Student: The target is a rhodanese domain-containing protein from the Terrabacteria group.

Target sequence: MKSISIKDYNSNMGTLIDIEDAITYNKSHATGAINIPYQKLIYNFKNYLNPNERYYIYCHGGVKSRRAVSILEIYKYDVTQVLL

Starting minibinder: SKLSIPEVISIAKPLLLANAKNLTAFIEAYRISHSLVLKNFPKKAEADEAFVELNDVVLSILKDEKLSKLSDEEKMEVIKEIFRLQDEYDAAN

Modelled complex:
């Protein structure tokens, strides 16, 4: 699976997704990140993601985003974990 | 005596691989492997670490078309079972 540091991310690369719950996201999140909570994303990724687009996915601890990218790669999405 | 994380994985991985062509068999292999983690890691921090390793093995098998014959829908059923068992564990600990 692919990963990059947040220092190497810029908005021209693709959509940045914070997968924490809404309460955690609203307290603090990376600039430009949209919120799609982890279980909603995994259960409904076809509703949230376009397979022709690139996505950059992080969580605040790193475990959920690693899992999310591993799962979405099974379904052939272009996803990269962002490490904070 | 308790097994280490690598020893638990060395038992779980062959079991999962042998059962990767049938959903029911694979879910049963996963449940056995999950129980093996619980048996060997009573402290939550160690169990959580072991679950990360076990679940990485499961997802790598599901990703590899040479190893897994499950449909996309069947793979999601495995993922749901992983989440269900993790939620059950977290609620109890």
């Amino acid at each position: 699976m692919k990963s990059i540091s947040i220092k190497d991310y810029n908005s021209n690369m693709g959509t940045l997704i914070d997968i924490e719950d809404a309460i955690t996201y609203n307290k603090s999140h990376a600039t430009g990140a949209i919120n799609i909570p982890y279980q909603k994303l995994i259960y409904n990724f076809k509703n949230y993601l376009n397979p022709n687009e690139r996505y950059y996915i992080y969580c605040h601890g790193g475990v959920k985003s690693r899992r999310a990218v591993s799962i979405l790669e099974i379904y052939k999405y272009d996803v990269t974990q962002v490490l904070l | 005596s308790k097994l280490s994380i690598p020893e638990v994985i060395s038992i779980a991985k062959p079991l999962l691989l042998a059962n990767a062509k049938n959903l029911t068999a694979f879910i049963e292999a996963y449940r056995i492997s999950h129980s093996l983690v619980l048996k060997n890691f009573p402290k939550k921090a160690e169990a959580d670490e072991a679950f990360v390793e076990l679940n990485d093995v499961v997802l790598s098998i599901l990703k590899d078309e040479k190893l897994s014959k499950l449909s996309d829908e069947e793979k999601m059923e495995v993922i749901k079972e992983i989440f269900r068992l993790q939620d059950e564990y977290d609620a109890a600990n």

All structures and binding effects here are computed predictions, not experimental measurements.

The first trial changes the binder from K to Q at position 63. What happens?

Tutor: Binder K63 forms a salt bridge with target E73 and lies against target I74. With glutamine, predicted affinity falls sharply, and the binder cannot be placed with confidence. Perhaps glutamine offers too little nonpolar surface to I74. The starting design remains the template, the best design so far, on which each trial builds.

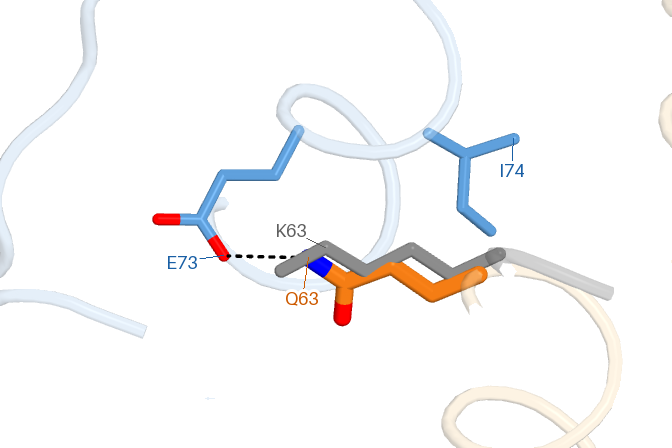
K to Q at position 63 beside target E73 and I74, with the old side chain gray, the new one orange and target residues blue. The close-ups each come from a single predicted structure, whose polar contacts are dashed; the text counts only contacts that most of the models share.

Student: What about V to M at position 52?

Tutor: This valine, in the binder's third helix, only grazes target R66 and R67. Predicted binding is improved, and M52 enters the template. Methionine itself just brushes R66, so the contacts do not explain the gain.

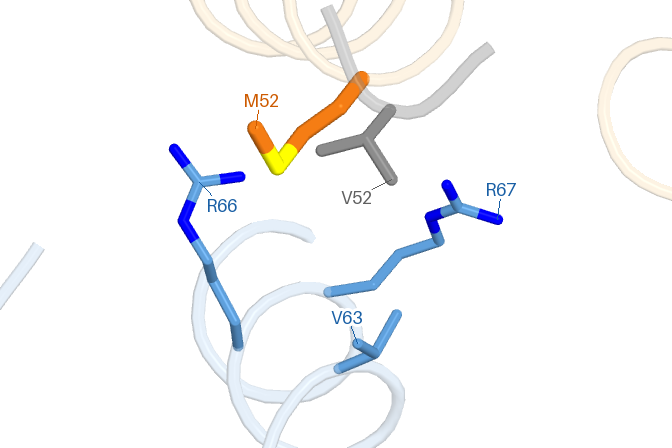
V to M at position 52, with target V63, R66 and R67.

Student: And F to M at position 83?

Tutor: From the fourth helix, binder F83 rests against target Y38, I42, Y43 and I71. The calculation favors the substitution, and it is kept. Methionine trades I71 for target Q39, while binder L59 gains target S70 and binder D87 hydrogen-bonds to Q39. Removing the rigid ring may let the helices settle more comfortably.

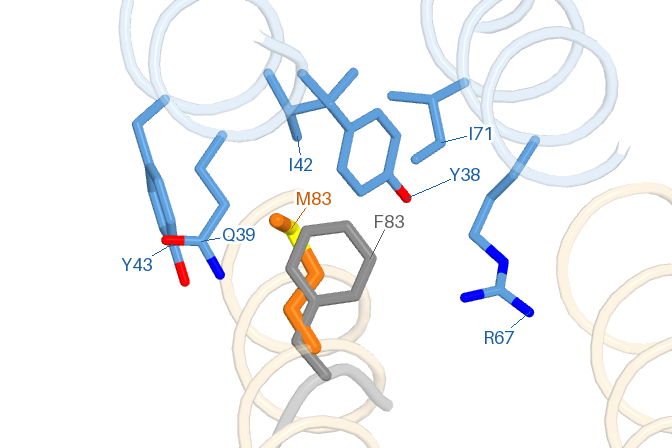
F to M at position 83, with target Y38, Q39, I42, Y43, R67 and I71.

Student: How does L to F at position 62 fare?

Tutor: Binder L62, in the third helix, touches target I74. The variant is far inferior by the score and is dropped. Phenylalanine still reaches I74, but binder I79 loses target Y75, suggesting that the ring disturbs the neighboring packing.

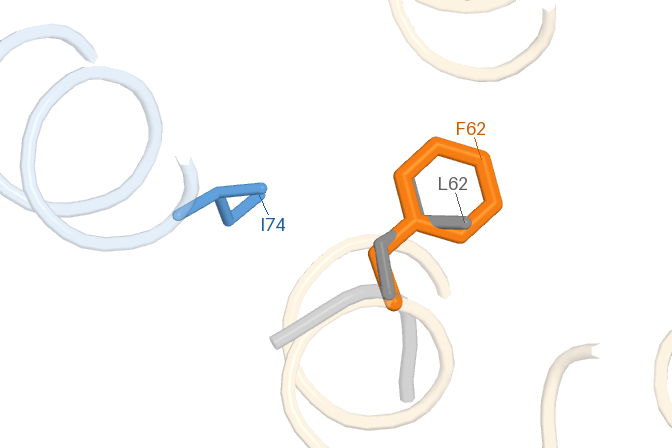
L to F at position 62, beside target I74.

Student: What if K to E at position 63 comes with K to A at position 75?

Tutor: Binder K63 meets target E73 and I74, while binder K75, in the fourth helix, skims target I74 and Y75. Predicted binding is greatly reduced, so both lysines stay. No reliable arrangement of the complex emerges. Glutamate could repel E73, but its effect cannot be separated from the alanine's.

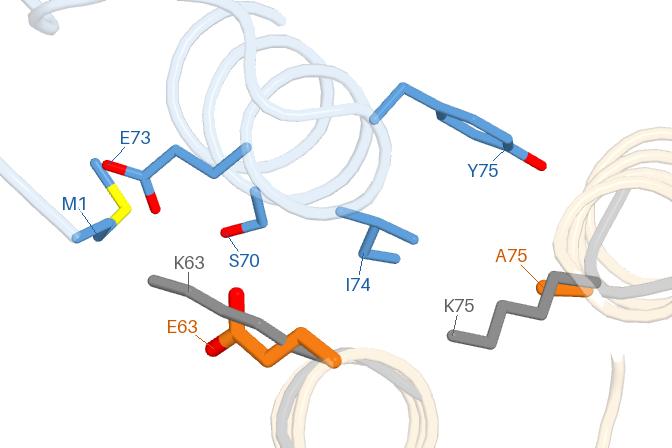
K to E at position 63 and K to A at position 75, laid onto the earlier design's pose, with target M1, S70, E73, I74 and Y75.

Student: How about N to M at position 55 with K to R at position 63?

Tutor: Binder N55, in the third helix, hardly reaches target R67, and K63 has its E73 and I74 contacts. The pair is expected to hurt badly and is not kept. Methionine lies against R67 and arginine preserves both lysine contacts, yet binder L62 loses target I74 and binder I79 loses target Y75. The larger side chains may shift the binder off that hydrophobic patch.

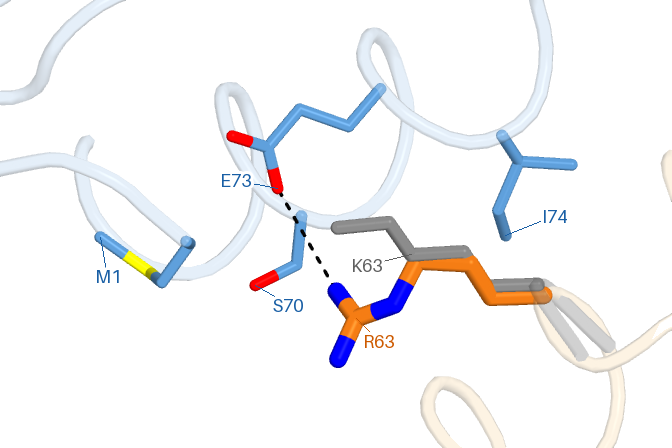
K to R at position 63, with target M1, S70, E73 and I74.

Student: What comes of M to V at position 52 with K to A at position 75?

Tutor: In the template, M52 now leans on target R66, and K75 lightly touches target I74 and Y75. The calculation strongly disfavors this variant, leaving the template as it is. The binder's placement is again uncertain. Both trials with alanine at 75 end this way, hinting that the lysine matters, though neither isolates it.

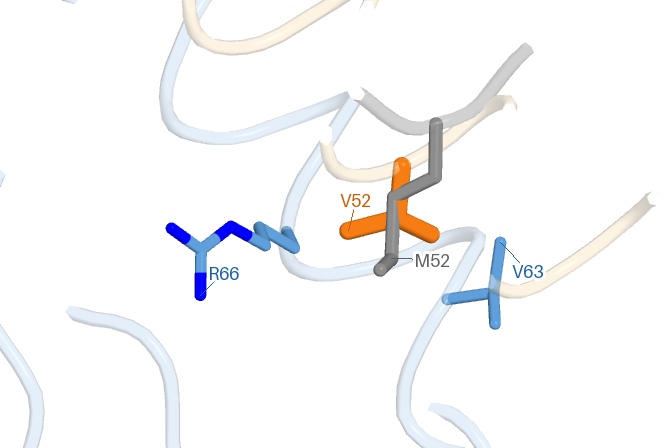
M to V at position 52, with target V63 and R66.

Student: And P to K at position 14 with M to V at position 52?

Tutor: Binder P14, in the first helix, has no lasting target contact, and M52 rests on target R66. Predicted affinity rises, and both substitutions are carried forward. Valine touches target V63 and R66, while the lysine stays off the interface. Replacing proline may steady the helix, but either change could be responsible. Since valine is acceptable here, suspicion in the previous trial shifts further toward the alanine.

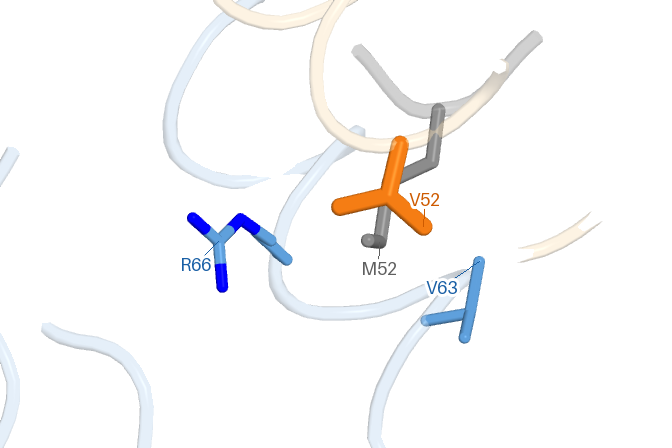
M to V at position 52, beside target V63 and R66.

Student: What do D to N at position 56 and L to V at position 62 do?

Tutor: Binder D56, in the third helix, forms a salt bridge with target R66, and L62 covers target I74. Predicted affinity falls steeply, so neither is adopted. Asparagine touches R66 without pairing charges, and valine scarcely reaches I74. Binder V52 also loses R66, binder L59 loses I74, and the salt bridge from binder loop residue E65 to target K76 disappears. Lost charge, shorter reach or both may loosen this whole side.

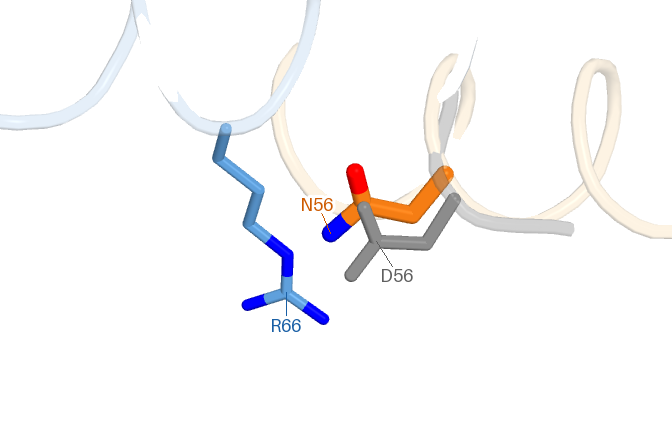
D to N at position 56, beside target R66.

Student: Next is L to I at position 59 with D to K at position 87.

Tutor: Binder L59, in the third helix, spans target S70, I71 and I74, and D87, in the fourth, hydrogen-bonds to target Q39. Predicted binding is reduced, and the template stands. Isoleucine keeps S70 and I71 but misses I74, lysine finds no steady partner, and binder V52 loses target R66. Branching nearer the backbone may fit less well, though the lysine could also contribute.

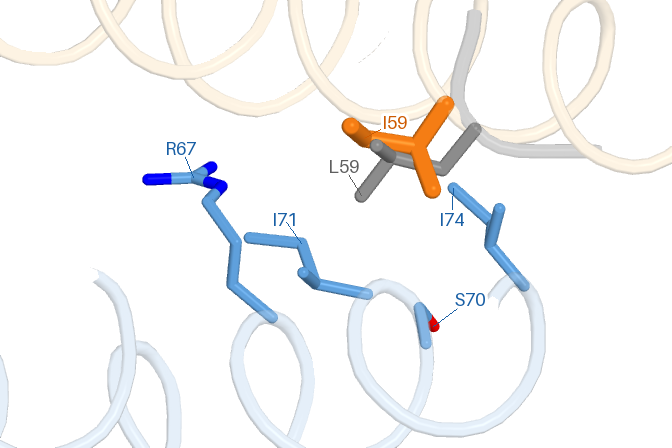
L to I at position 59, with target R67, S70, I71 and I74.

Student: What about M to L at position 76 alone?

Tutor: Binder M76, in the fourth helix, nestles against target F45 and Y75, with a backbone hydrogen bond to Y75. Leucine is far inferior by the score, so methionine stays. Only the hydrogen bond survives. A long, flexible side chain probably reaches aromatic rings that branched leucine cannot.

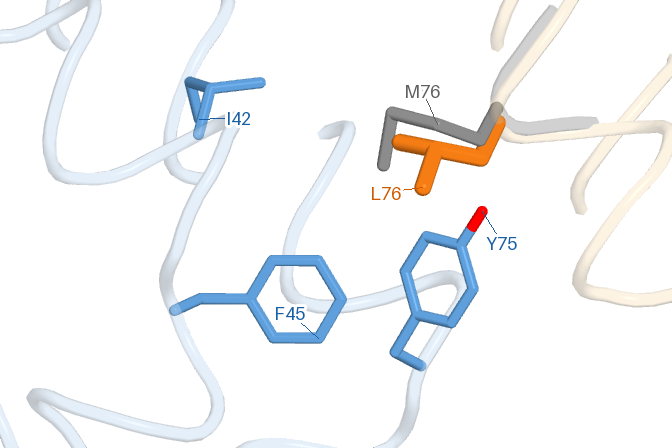
M to L at position 76, with target I42, F45 and Y75.

Student: And S to A at position 60?

Tutor: Binder S60 is in the third helix, without a consistent target contact. Predicted binding is essentially unchanged, and the template keeps serine. Alanine has no partner either, which probably explains the indifference.

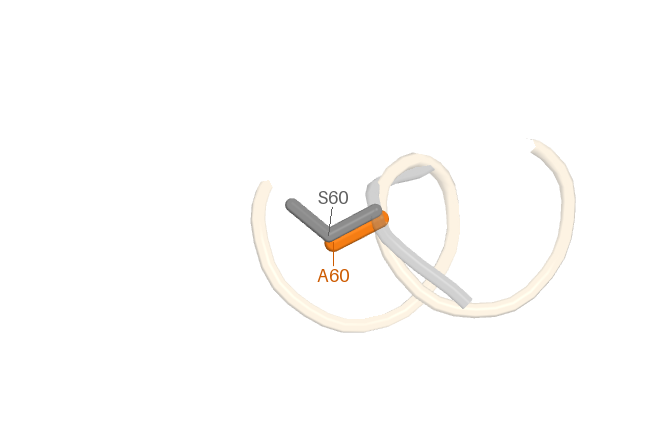
S to A at position 60, with no target residue near enough to draw.

Student: How do E to R at position 53 and M to D at position 83 fare?

Tutor: Binder E53, in the third helix, makes no stable target contact, while M83 touches target Y38, Q39, I42 and Y43. The variant is superior by the score and becomes the template. R53 stays off the interface. D83 hydrogen-bonds to both tyrosines, lies against Y38 and forms a salt bridge with target R67. Binder M76 gains Y43 and binder Q86 gains R67, although binder D87 loses its bond to Q39. Tyrosine hydroxyls and a nearby arginine plausibly suit a carboxylate, but the gain belongs to the two substitutions together.

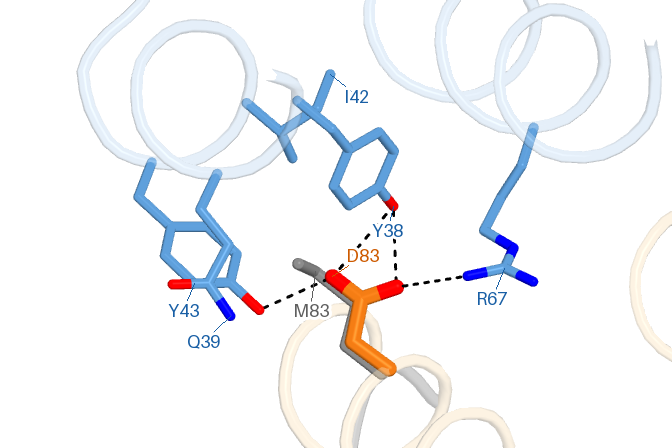
M to D at position 83, with target Y38, Q39, I42, Y43 and R67.

Student: What happens with K to I at position 63?

Tutor: Binder K63 lies along target E73 and I74 and pairs its charge with E73. Predicted affinity holds about level, and lysine stays. Isoleucine touches both residues without the salt bridge. That bridge therefore seems dispensable in this template, provided the side chain supplies nonpolar packing.

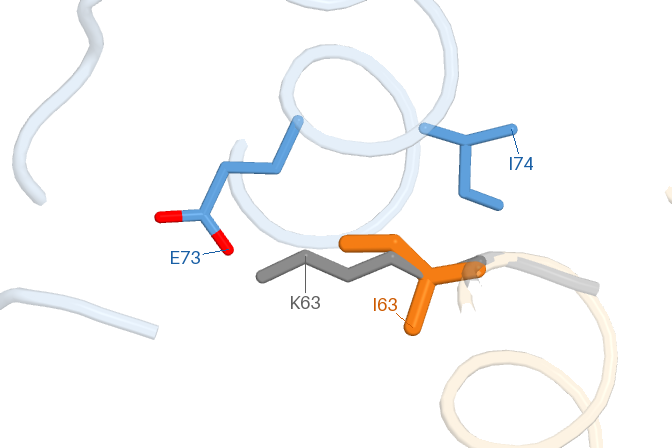
K to I at position 63, with target E73 and I74.

Student: And D to Q at position 72 with Q to K at position 86?

Tutor: Both sit in the binder's fourth helix. D72 touches target Y75 and shares a backbone hydrogen bond with it, while Q86 rests on target R67. The pair is disfavored by the calculation and set aside. Q72 retains both interactions, but K86 only grazes R67. Repulsion between those positive charges is a plausible cause, though not isolated.

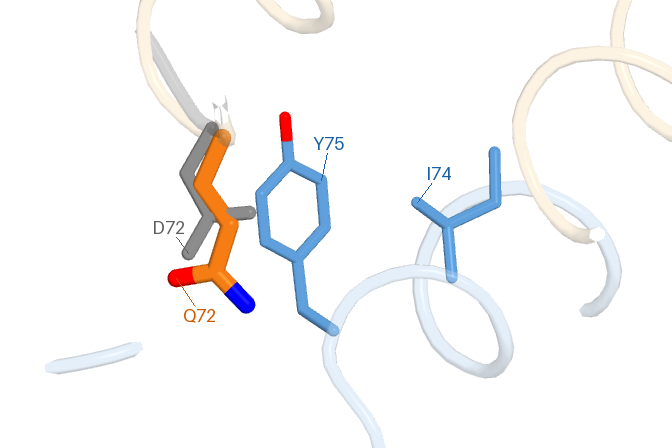
D to Q at position 72, with target I74 and Y75.

Student: What of K to Y at position 63 with I to Y at position 82?

Tutor: Binder K63 engages target E73 and I74, and I82, in the fourth helix, brushes target R67. Predicted binding is severely reduced, and the template is retained. There is no dependable model of this complex. Two bulky rings might crowd the interface or disturb the binder's fold.

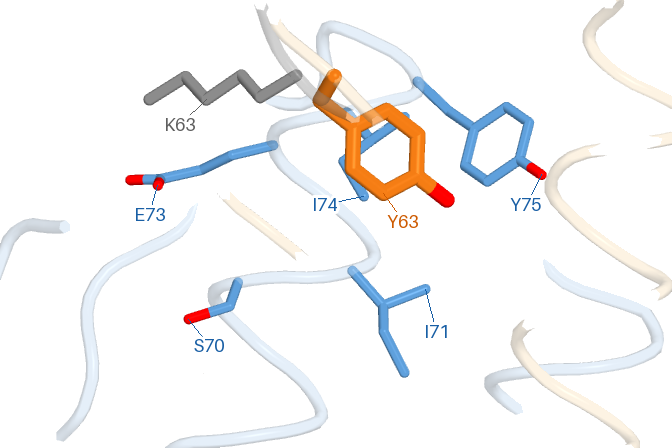
K to Y at position 63, laid onto the earlier design's pose, with target S70, I71, E73, I74 and Y75.

Student: How does D to S at position 72 compare?

Tutor: Binder D72 has its packing and backbone hydrogen bond with target Y75. The two designs are about equal by the score, so aspartate remains. Serine loses the packing but keeps the bond, suggesting that the side chain matters little.

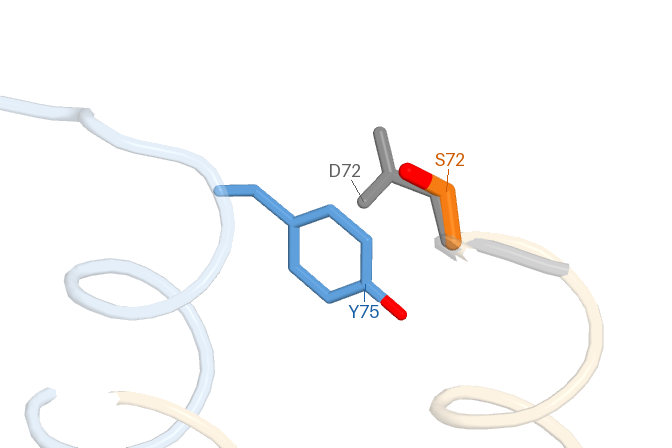
D to S at position 72, beside target Y75.

Student: Suppose K to I at position 63 joins D to Y at position 72?

Tutor: Binder K63 contacts target E73 and I74, and D72 contacts target Y75. Predicted binding is roughly unchanged, and the template stays. Isoleucine packs without the salt bridge, and tyrosine keeps both Y75 interactions. Binder D56 gains packing against target R66, while binder L59 loses I74. Those shifts may offset each other.

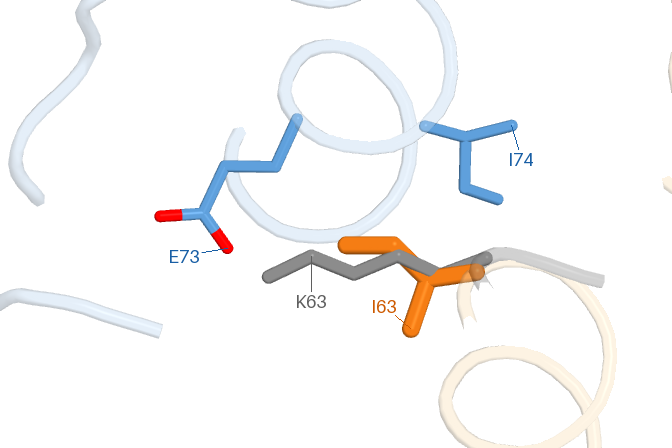
K to I at position 63, beside target E73 and I74.

Student: And I to F at position 79 with D to S at position 87?

Tutor: Binder I79, in the fourth helix, sits against target I71 and Y75, and D87 now lacks a steady partner. The combination is expected to hurt and is not kept. Serine makes no lasting contact. Phenylalanine adds target Y43 and I74, and both it and binder K80 gain backbone hydrogen bonds to Y43. However, binder L62 loses I74, binder E65 loses target K76, and binder M76 loses its bond to Y75. The ring seems to win contacts at its neighbors' expense.

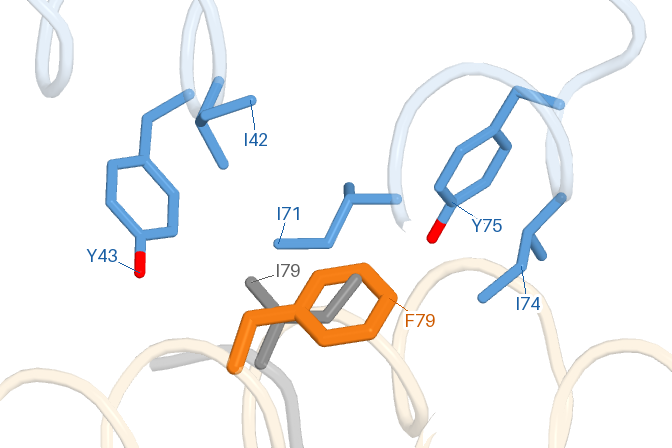
I to F at position 79, with target I42, Y43, I71, I74 and Y75.

Student: Which design is best overall?

Tutor: It carries P to K at position 14, E to R at position 53 and F to D at position 83. It is far superior to the start by the score, with a confidently predicted interface.

Final sequence: SKLSIPEVISIAKKLLLANAKNLTAFIEAYRISHSLVLKNFPKKAEADEAFVRLNDVVLSILKDEKLSKLSDEEKMEVIKEIDRLQDEYDAAN

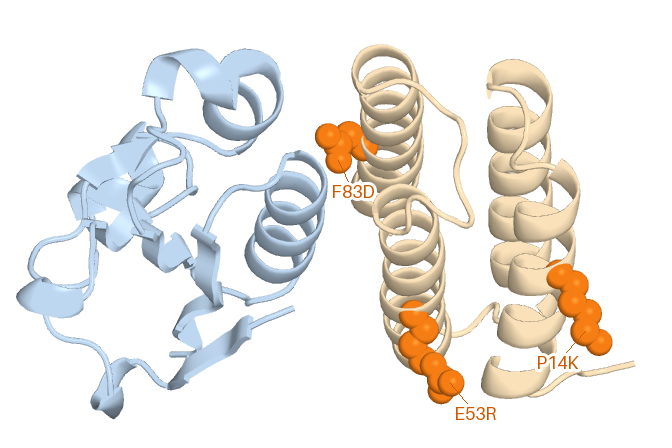
The final complex, with the target pale blue, the binder pale orange and side chains that differ from the start as orange spheres.

Student: What does this target want from a binder?

Tutor: The predictions favor two helices covering target I71, I74 and Y75 with nonaromatic, hydrophobic side chains: binder L59, L62, M76 and I79. Around these, they favor complementary charges, with binder D56 facing target R66, binder E65 facing target K76, and binder D83 meeting target R67, Y38 and Y43. Binder V52, K80 and neutral Q86 add packing. Position 63 accepts lysine or isoleucine, and position 72 tolerates varied side chains.

The calculation argues against phenylalanine at binder position 62, glutamine at 63 and leucine at 76. Less certainly, because the substitutions come in pairs, it disfavors removing binder K75, neutralizing D56, isoleucine at 59, rings at 79 or 82, and lysine at 86. Added contacts are not expected to help when they displace the existing packing on target I74 and Y75.